The starting design was a 69-residue minibinder that laid two helices against a corrinoid adenosyltransferase from an unclassified Peregrinibacteria bacterium.

Target: MKISTRKGDKGKTRLGDGKEVFKDDFLVEMLGEIDEFNSRLGEIIALNKWLKKEGILSEIQKKMLIAGAEIAEFKGCKKISAQDLKFLENKIEKLEKKLPELKNFIIPGGSVVSAKLHVARTLCRKIERRIVAIEKKKLAREKRKSAINKNLIPYFNRLSDLIFLLARESESL

Starting binder: MITREEAERIIEREARAFRDELGDLLEELQKNPNLSEDEYLYYIQEAIAMYPGFYRALRRIVDAFERGQ

The two are predicted to dock like this:
Amino acid sequence: MKISTRKGDKGKTRLGDGKEVFKDDFLVEMLGEIDEFNSRLGEIIALNKWLKKEGILSEIQKKMLIAGAEIAEFKGCKKISAQDLKFLENKIEKLEKKLPELKNFIIPGGSVVSAKLHVARTLCRKIERRIVAIEKKKLAREKRKSAINKNLIPYFNRLSDLIFLLARESESL
Amino acid sequence: MITREEAERIIEREARAFRDELGDLLEELQKNPNLSEDEYLYYIQEAIAMYPGFYRALRRIVDAFERGQ
């Protein structure tokens, strides 16, 4: 067996306690969280006929596969686009017009479907935090203006907002 | 005998090469005019599902270099 080159060590990442973690450890965890998120959306679709028929959660599940391939850095695969972000923003706008303004914070658990949507929302926010952490580490080590797709973090941010609004809507029905 | 650090570098390189090869294959599948978008997404899902197991297996090999240290 040929001795490997010493190049490529830059793929390591440090935890706050100084323990080294490979980049792929983060990727594997995020892929698992995307899989769990999609499974949670599937559960909601199975429980609620209106959300199943509307199809928005199914379209999100498809976009999660695109995001998963992008996060895994599968070369040449499609990336989350500006149009994907606009799609979420348009849905948010429609729901905000329909729903009363919030005057108080919301405690999850108003109905089974609403509670499950809030669980999915927290997973979405967890994935967003992981992507932010990777972006910060890349900027600190490699310094790249566009090392990560600029649409990716906003997409997950808008997605958590949309799920919050869907949870509110599900309680009004 | 190679060190744990050298084994880690080898595994990191092979994991990246594997992801690159998967991406190239998925890009070629996307060019197939007879493949629907849903069929393409199915193969993306297969690739995403497979990669963690492949990586964990490689990591177990590296971890074996720590035993007996």

The binder's first helix ran along the target loop spanning Glu73 to Lys78. Its second helix set Leu41, Ile48 and Pro52 against a nonpolar helical surface formed by the target's Val28, Leu31, Leu65 and Ile66, with salt bridges around the margins. All structures and binding effects described here were computed, not measured. Each variant was compared with the template, meaning the best design up to that point.

The first variant carried Y55F. The binder's Tyr55 had rested on the target's Asp24, Asp25 and Val28 and formed a hydrogen bond with Asp25. Following Y55F, the complex showed improved predicted binding, and the variant became the template. The pose shifted, and the ring kept its neighbors while also reaching the target's Phe22. Salt bridges formed from the binder's Arg59 to the target's Asp25 and from the binder's Glu37 to the target's Lys78. Removing the hydroxyl may have freed Asp25 for a charged partner.

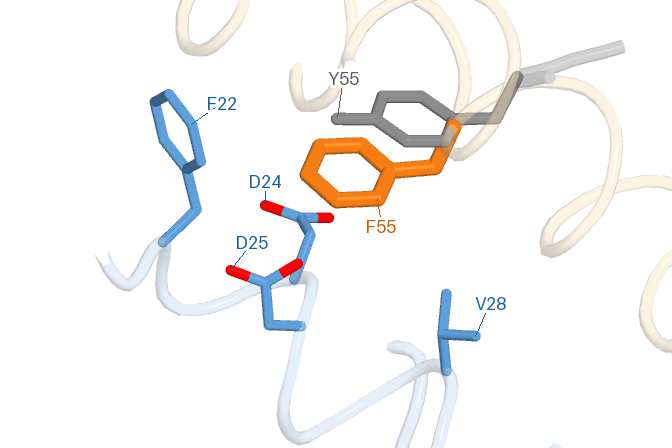
Y55F beside the target's Phe22, Asp24, Asp25 and Val28, with the old side chain gray, the new one orange and target residues blue. These views use one predicted model apiece and draw its polar contacts as dashes; some don't hold up in repeat predictions, and the text doesn't count them.

In E8R+I48L, the binder's Glu8 had touched the target's Phe22, while Ile48 had lain against the target's Leu31, Leu65, Gly68 and Ala69. The pair rendered the binder far less sticky in the prediction. No reliable pose emerged, so the loss could not be traced to either the charge reversal or the altered branching.

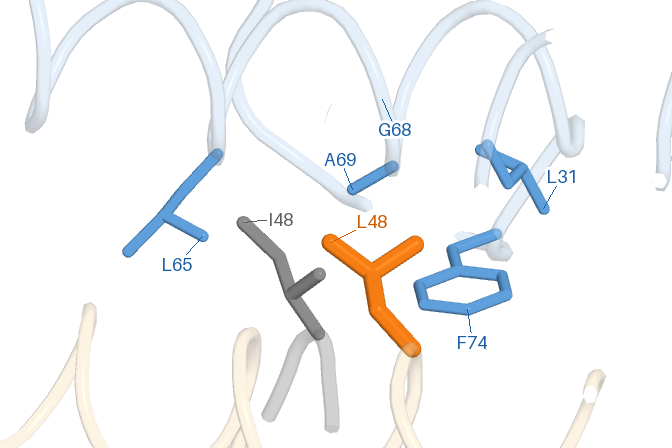
I48L among the target's Leu31, Leu65, Gly68, Ala69 and Phe74.

E66H replaced a second-helix glutamate that had no persistent contact with the target. With E66H, the binder was predicted to hold the target about as firmly, and the template was retained. The histidine found no lasting partner either, consistent with a position outside the interface.

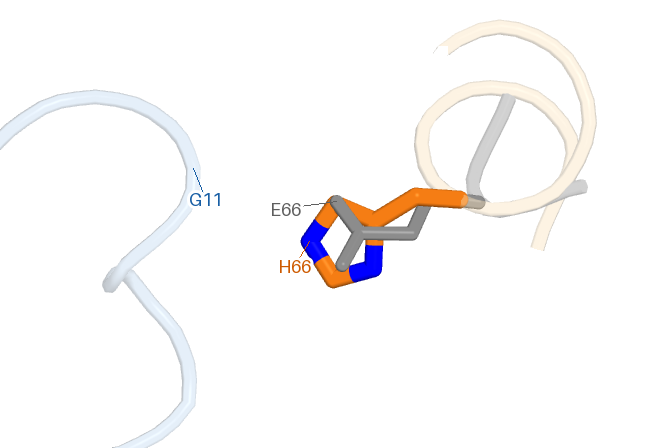
E66H and the target's Gly11, with the old binder overlaid on the new pose.

G23E+L41Y altered both helices. The binder's Gly23 had grazed the target's Phe74, Lys75 and Cys77, and Leu41 had nestled against the target's Lys62, Leu65 and Ile66. Introducing the pair sharply decreased the predicted affinity and left no dependable pose. Both mutations added bulk close to the target, so crowding at either site was plausible.

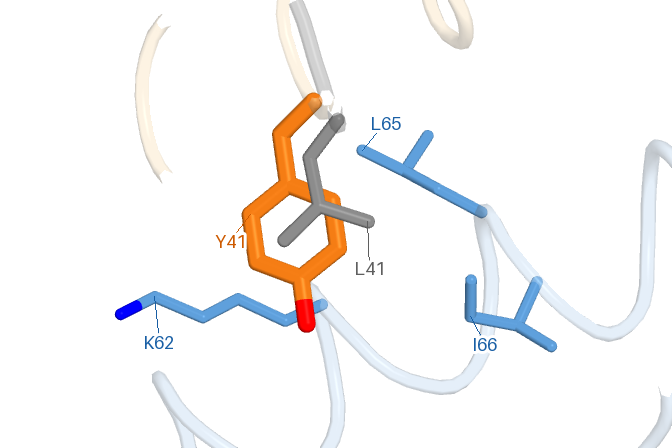
L41Y, overlaid on the template's pose, with the target's Lys62, Leu65 and Ile66.

Q30I+E66Q changed the binder's Gln30, which leaned on the target's Lys78, along with the noncontacting Glu66. Were these adopted, the calculation indicated, the target would be held much more weakly. The complex could not be modelled with confidence. Suspicion fell mainly on position 30, where a β-branched isoleucine might fit poorly beside the lysine, but neither mutation was tested alone.

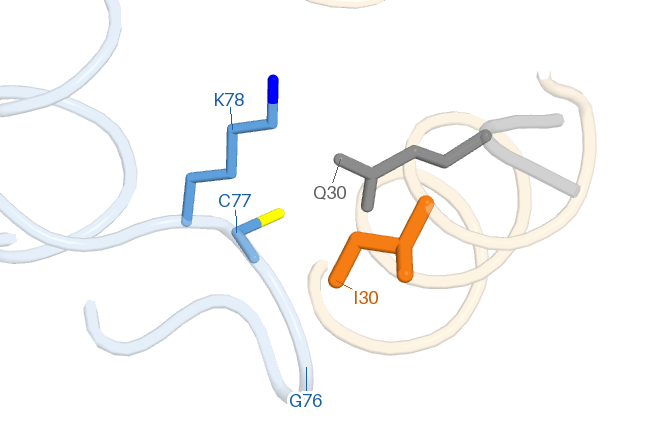
Q30I, overlaid on the template's pose, near the target's Gly76, Cys77 and Lys78.

R19Y+E37Q replaced two charged binder residues. Arg19, though near the target's like-charged Lys23, had formed salt bridges to the target's Asp24 and Glu73 and lain against Leu27 and Phe74. Glu37 had paired with the target's Lys78. Bearing these substitutions, the binder was predicted to bind far less strongly, with no well-defined pose. Lost charge pairing at either site could have been responsible.

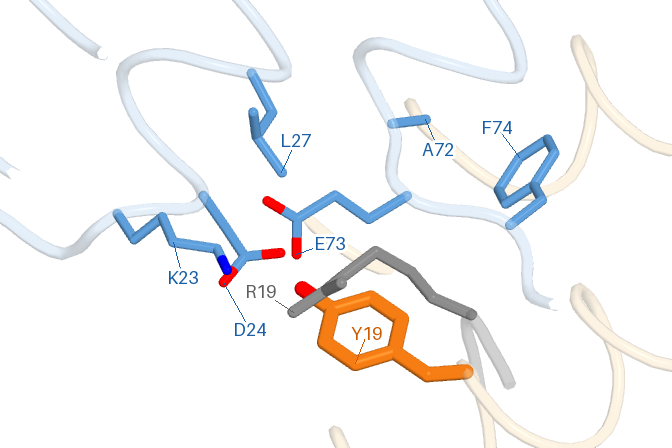
R19Y, overlaid on the template's pose, among the target's Lys23, Asp24, Leu27, Ala72, Glu73 and Phe74.

G23L, on its own, changed the binder glycine that skimmed the target's Phe74, Lys75 and Cys77. Following G23L, predicted binding was severely impaired and no credible pose remained. Glycine's light contact probably reflected a lack of room: with no side chain, it let the helix approach the loop closely.

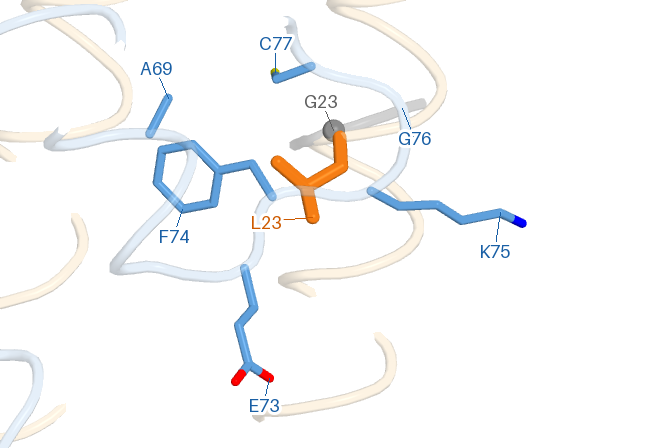
G23L, overlaid on the template's pose, beside the target's Ala69 and Glu73 through Cys77.

E8R+D24A+I48L combined the earlier mutations of the binder's Glu8, beside the target's Phe22, and Ile48, on the nonpolar surface, with one at the binder's Asp24. That aspartate had formed a salt bridge with the target's Lys75. The combination made the binder much less sticky in the model, and its placement was uncertain. Since E8R+I48L had already fared badly, the cost of losing the bridge could not be judged.

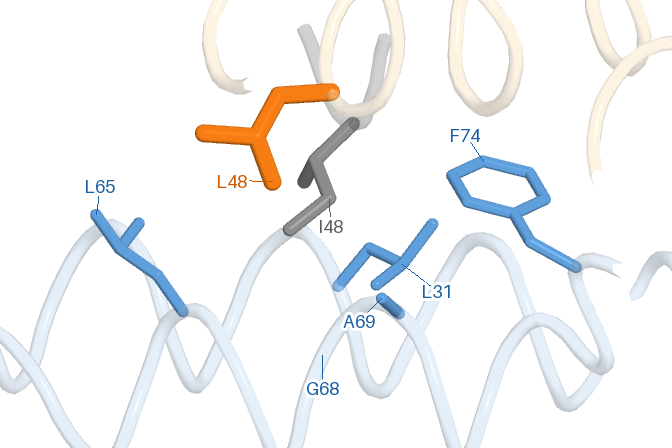
I48L, overlaid on the template's pose, with the target's Leu31, Leu65, Gly68, Ala69 and Phe74.

D20N neutralized a binder aspartate that only brushed the target's Glu73 and Lys75. With D20N, the modelled binder held the target roughly as firmly, and the mutation was not kept. The asparagine settled against Lys75. Lying between an acid and a base, this position apparently had little need of its charge.

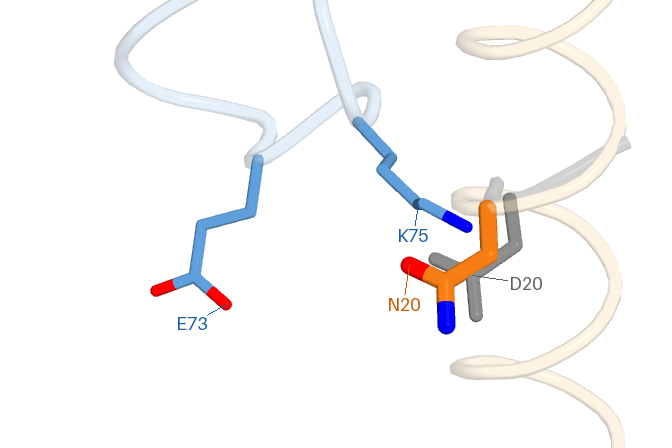
D20N near the target's Glu73 and Lys75.

R19Q changed only the binder arginine that bridged the target's Asp24 and Glu73 and lay on Leu27 and Phe74. Introducing R19Q greatly decreased the predicted affinity, and no trustworthy pose was found. Glutamine is polar but shorter and uncharged, so the site probably required arginine's reach and positive charge. This would also account for the result with tyrosine.

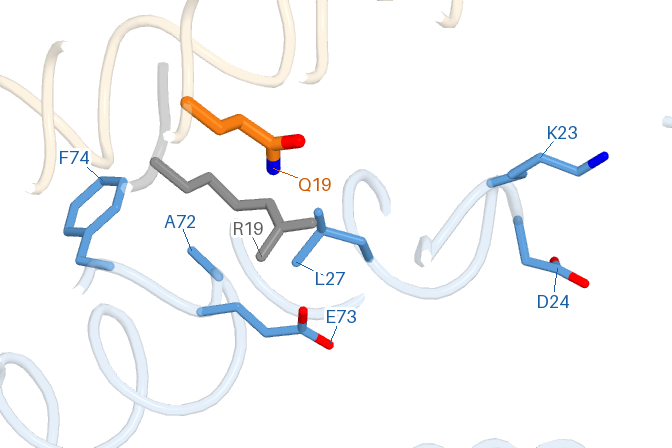
R19Q among the target's Lys23, Asp24, Leu27, Ala72, Glu73 and Phe74.

D20Y+G23K enlarged two binder residues that lightly touched the target loop, Asp20 at Glu73 and Lys75, and Gly23 at Phe74, Lys75 and Cys77. Were both adopted, the target would be held far more weakly, according to the prediction. The pose was unresolved. Acidic, nonpolar and basic replacements of Gly23 had now all accompanied large losses, pointing to size, although the tyrosine may have contributed here.

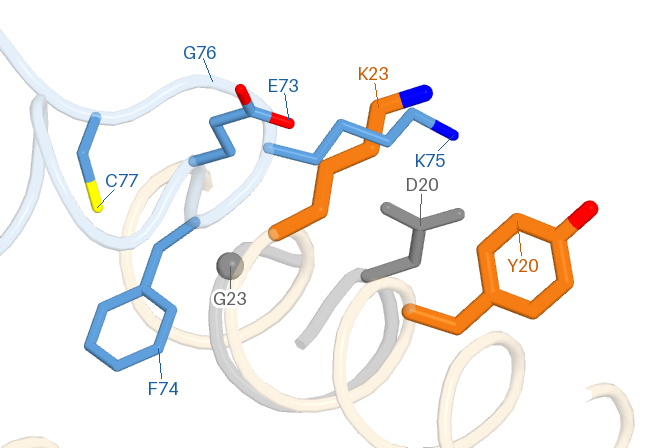
G23K and D20Y, overlaid on the template's pose, beside the target's Glu73 through Cys77.

Q30Y+I48L revisited the binder's Gln30, against the target's Lys78, and Ile48, against the target's Leu31, Leu65, Gly68 and Ala69. Bearing this pair, the binder was predicted to bind more strongly, and it became the template. Tyr30 lay on Lys78, while Leu48 exchanged Ala69 for the target's Phe74. The binder's Tyr51 gained contact with Leu31 and Phe74, and its Pro52 lost Leu31. A flat ring suits a lysine's aliphatic stem, and the nonpolar center may have fitted more snugly, but the credit could not be divided. Leucine at 48 was evidently not harmful in every setting.

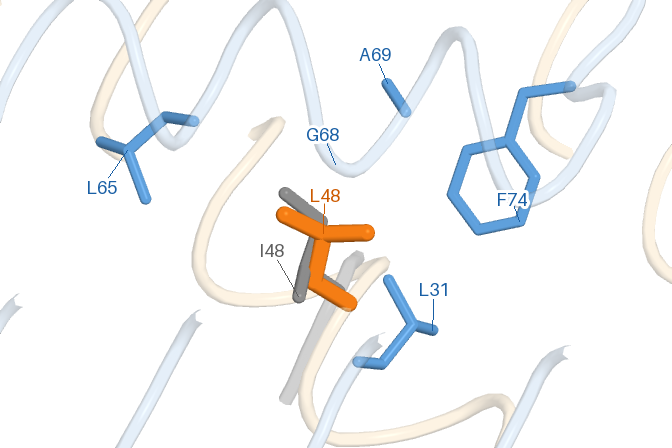
I48L with the target's Leu31, Leu65, Gly68, Ala69 and Phe74.

L26A+Y51L shortened two binder side chains. Leu26 had covered the target's Phe74 and Cys77. Tyr51 had formed a hydrogen bond to the target's Asp24 while touching Leu27, Val28, Leu31 and Phe74. Following these mutations, the complex showed greatly impaired predicted binding. Ala26 made no lasting contact, and Leu51 retained only Leu31 and Phe74. As the pose shifted, the binder's Tyr40 and Ile44 gained contacts, but Glu8 and Phe55 lost the target's Phe22. Thinner packing and the missing hydrogen bond probably outweighed the gains.

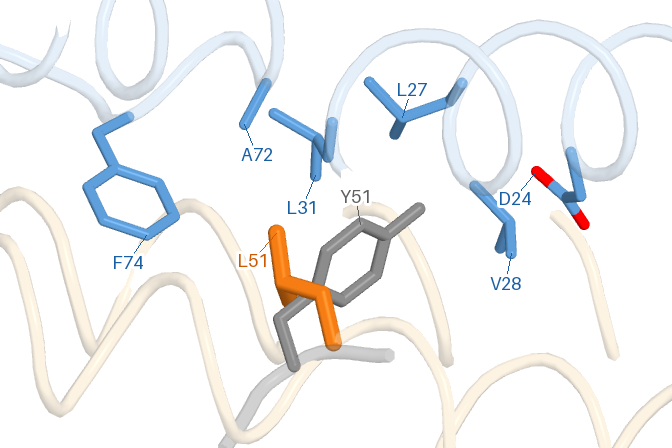
Y51L among the target's Asp24, Leu27, Val28, Leu31, Ala72 and Phe74.

A47G removed a binder methyl group that rested on the target's Phe74. It rendered the binder no more or less sticky, to a first approximation, in the model and was not carried forward. Gly47 scarcely reached the ring, but the binder's Arg19 gained a backbone hydrogen bond with the target's Lys75, and its Ile44 met the target's Ala69. These may have offset a small loss.

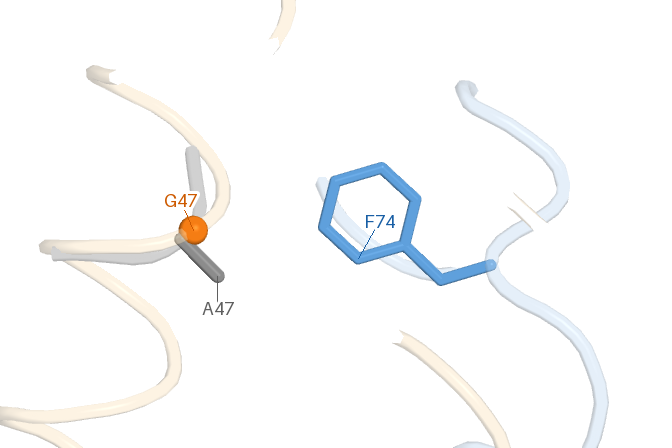
A47G next to the target's Phe74.

E8L+A15M+D24E altered the first helix. Glu8 had touched the target's Phe22 and like-charged Glu20, and Ala15 had just reached the target's Asp24. The binder's own Asp24 had held the target's Lys75 by a salt bridge and a backbone hydrogen bond. With these mutations, the binder was predicted to hold the target much less firmly. It adopted a different pose, in which Leu8 met the target's Leu15 and neither Met15 nor Glu24 had a stable partner. Longer side chains at 15 or 24 may have dislodged the helix, though no mutation was isolated.

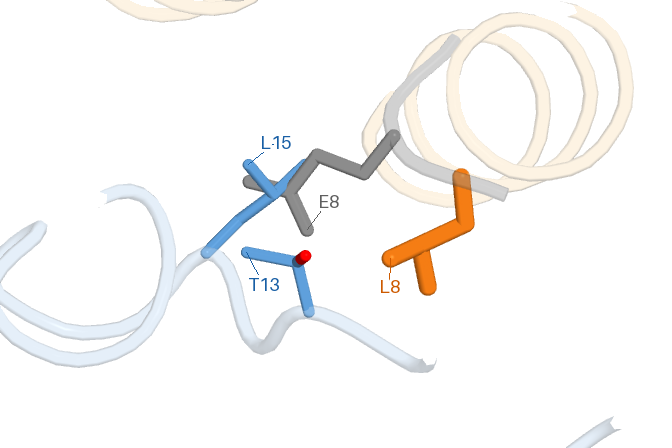
E8L with the target's Thr13 and Leu15, the old binder overlaid on the new pose.

E8R+E27S+R56H changed the binder's Glu8, by the target's Glu20 and Phe22; Glu27, against the target's Gly76; and Arg56, at the fringe of the target's Val28. Introducing the three increased the predicted affinity, making this variant the template. Arg8 lay against the target's Lys12 and Phe22, and the binder's Ile11 joined it on that ring. Ser27 formed hydrogen bonds to the backbone of the target's Lys75 and Gly76, while His56 remained peripheral. Relief of repulsion near Glu20 and a short hydroxyl suited to the loop were both plausible causes. The contacts did not explain why Arg8 and Leu48, earlier unfavorable together, were now accommodated.

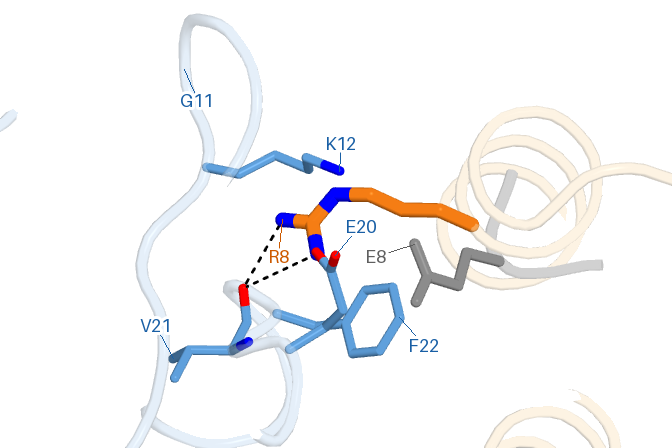
E8R near the target's Gly11, Lys12, Glu20, Val21 and Phe22.

R19L+S27D replaced the binder's Arg19, which bridged the target's Asp24 and Glu73 and bonded to the backbone of Ala72, and Ser27, which bonded to the loop backbone. Were these adopted, the predicted hold on the target would be far weaker. No convincing pose was obtained. Losing the arginine was probably sufficient, given R19Q, and aspartate could not have donated hydrogen bonds as serine can.

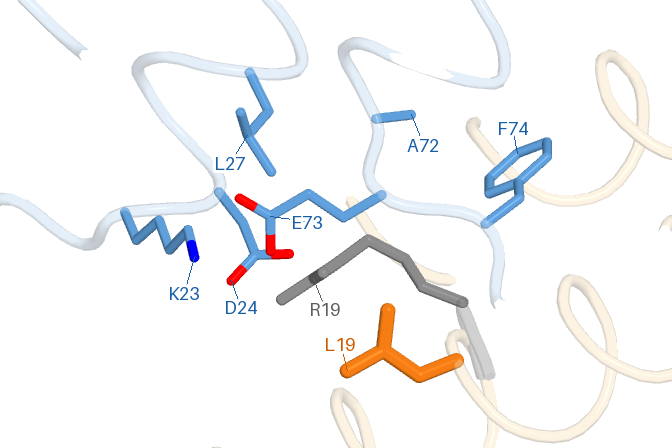
R19L, overlaid on the template's pose, among the target's Lys23, Asp24, Leu27, Ala72, Glu73 and Phe74.

G23P+L41V+Q45E changed the binder's Gly23, beside the target loop; Leu41, on the target's Lys62, Leu65 and Ile66; and Gln45, also on Leu65. Bearing these substitutions, the binder was computed to bind far less strongly and had no reliable pose. Proline could have distorted the helix and crowded the loop, valine shortened a nonpolar contact, and glutamate placed charge beside a leucine. Their separate effects were unknown.

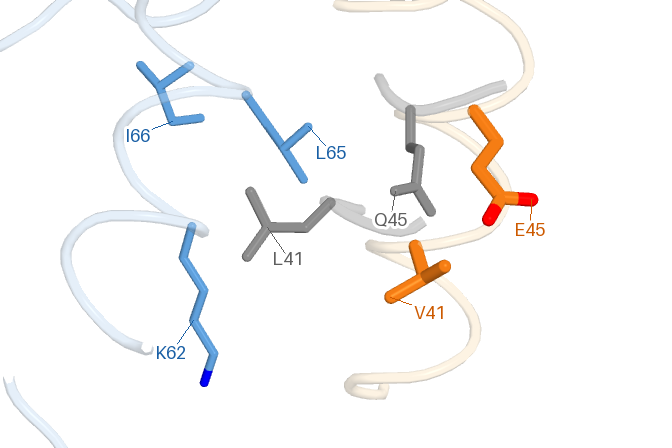
L41V and Q45E, overlaid on the template's pose, with the target's Lys62, Leu65 and Ile66.

The best design therefore carried E8R+E27S+Q30Y+I48L+Y55F+R56H. Its interface was modelled with confidence, and its predicted binding far exceeded that of the start.

Final binder: MITREEARRIIEREARAFRDELGDLLSELYKNPNLSEDEYLYYIQEALAMYPGFFHALRRIVDAFERGQ

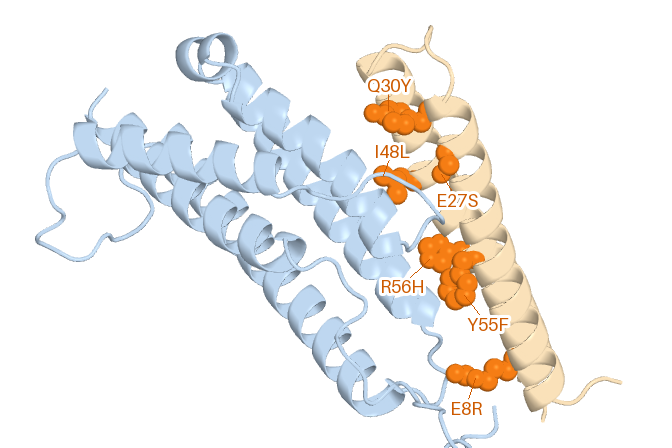
The final complex, with the target pale blue, the binder pale orange and side chains differing from the start as orange spheres.

The predictions favored a nonpolar center bordered by well-placed polar groups. The binder's Leu26, Leu41, Leu48 and Tyr51 covered the target's Leu31, Leu65 and Phe74, with the tyrosine also bonding to the target's Asp24. Phenylalanine was preferred to tyrosine at binder position 55, beside the target's Phe22. The clearest requirements, each supported by a single mutation, were arginine at binder position 19, between the target's Asp24 and Glu73, and glycine at 23, against the loop. Arg8, Ser27 and Tyr30 were favored only as parts of combinations. The binder's Asp24, Glu37 and Asp38 paired with target lysines, and its Arg59 with the target's Asp25. Binder positions 20, 47 and 66 tolerated the single mutations tried. The predictions argued against adding a side chain at 23 or replacing Arg19 and, less decisively, against shrinking Leu26 and Tyr51 or disturbing the binder's Asp24 and Leu41.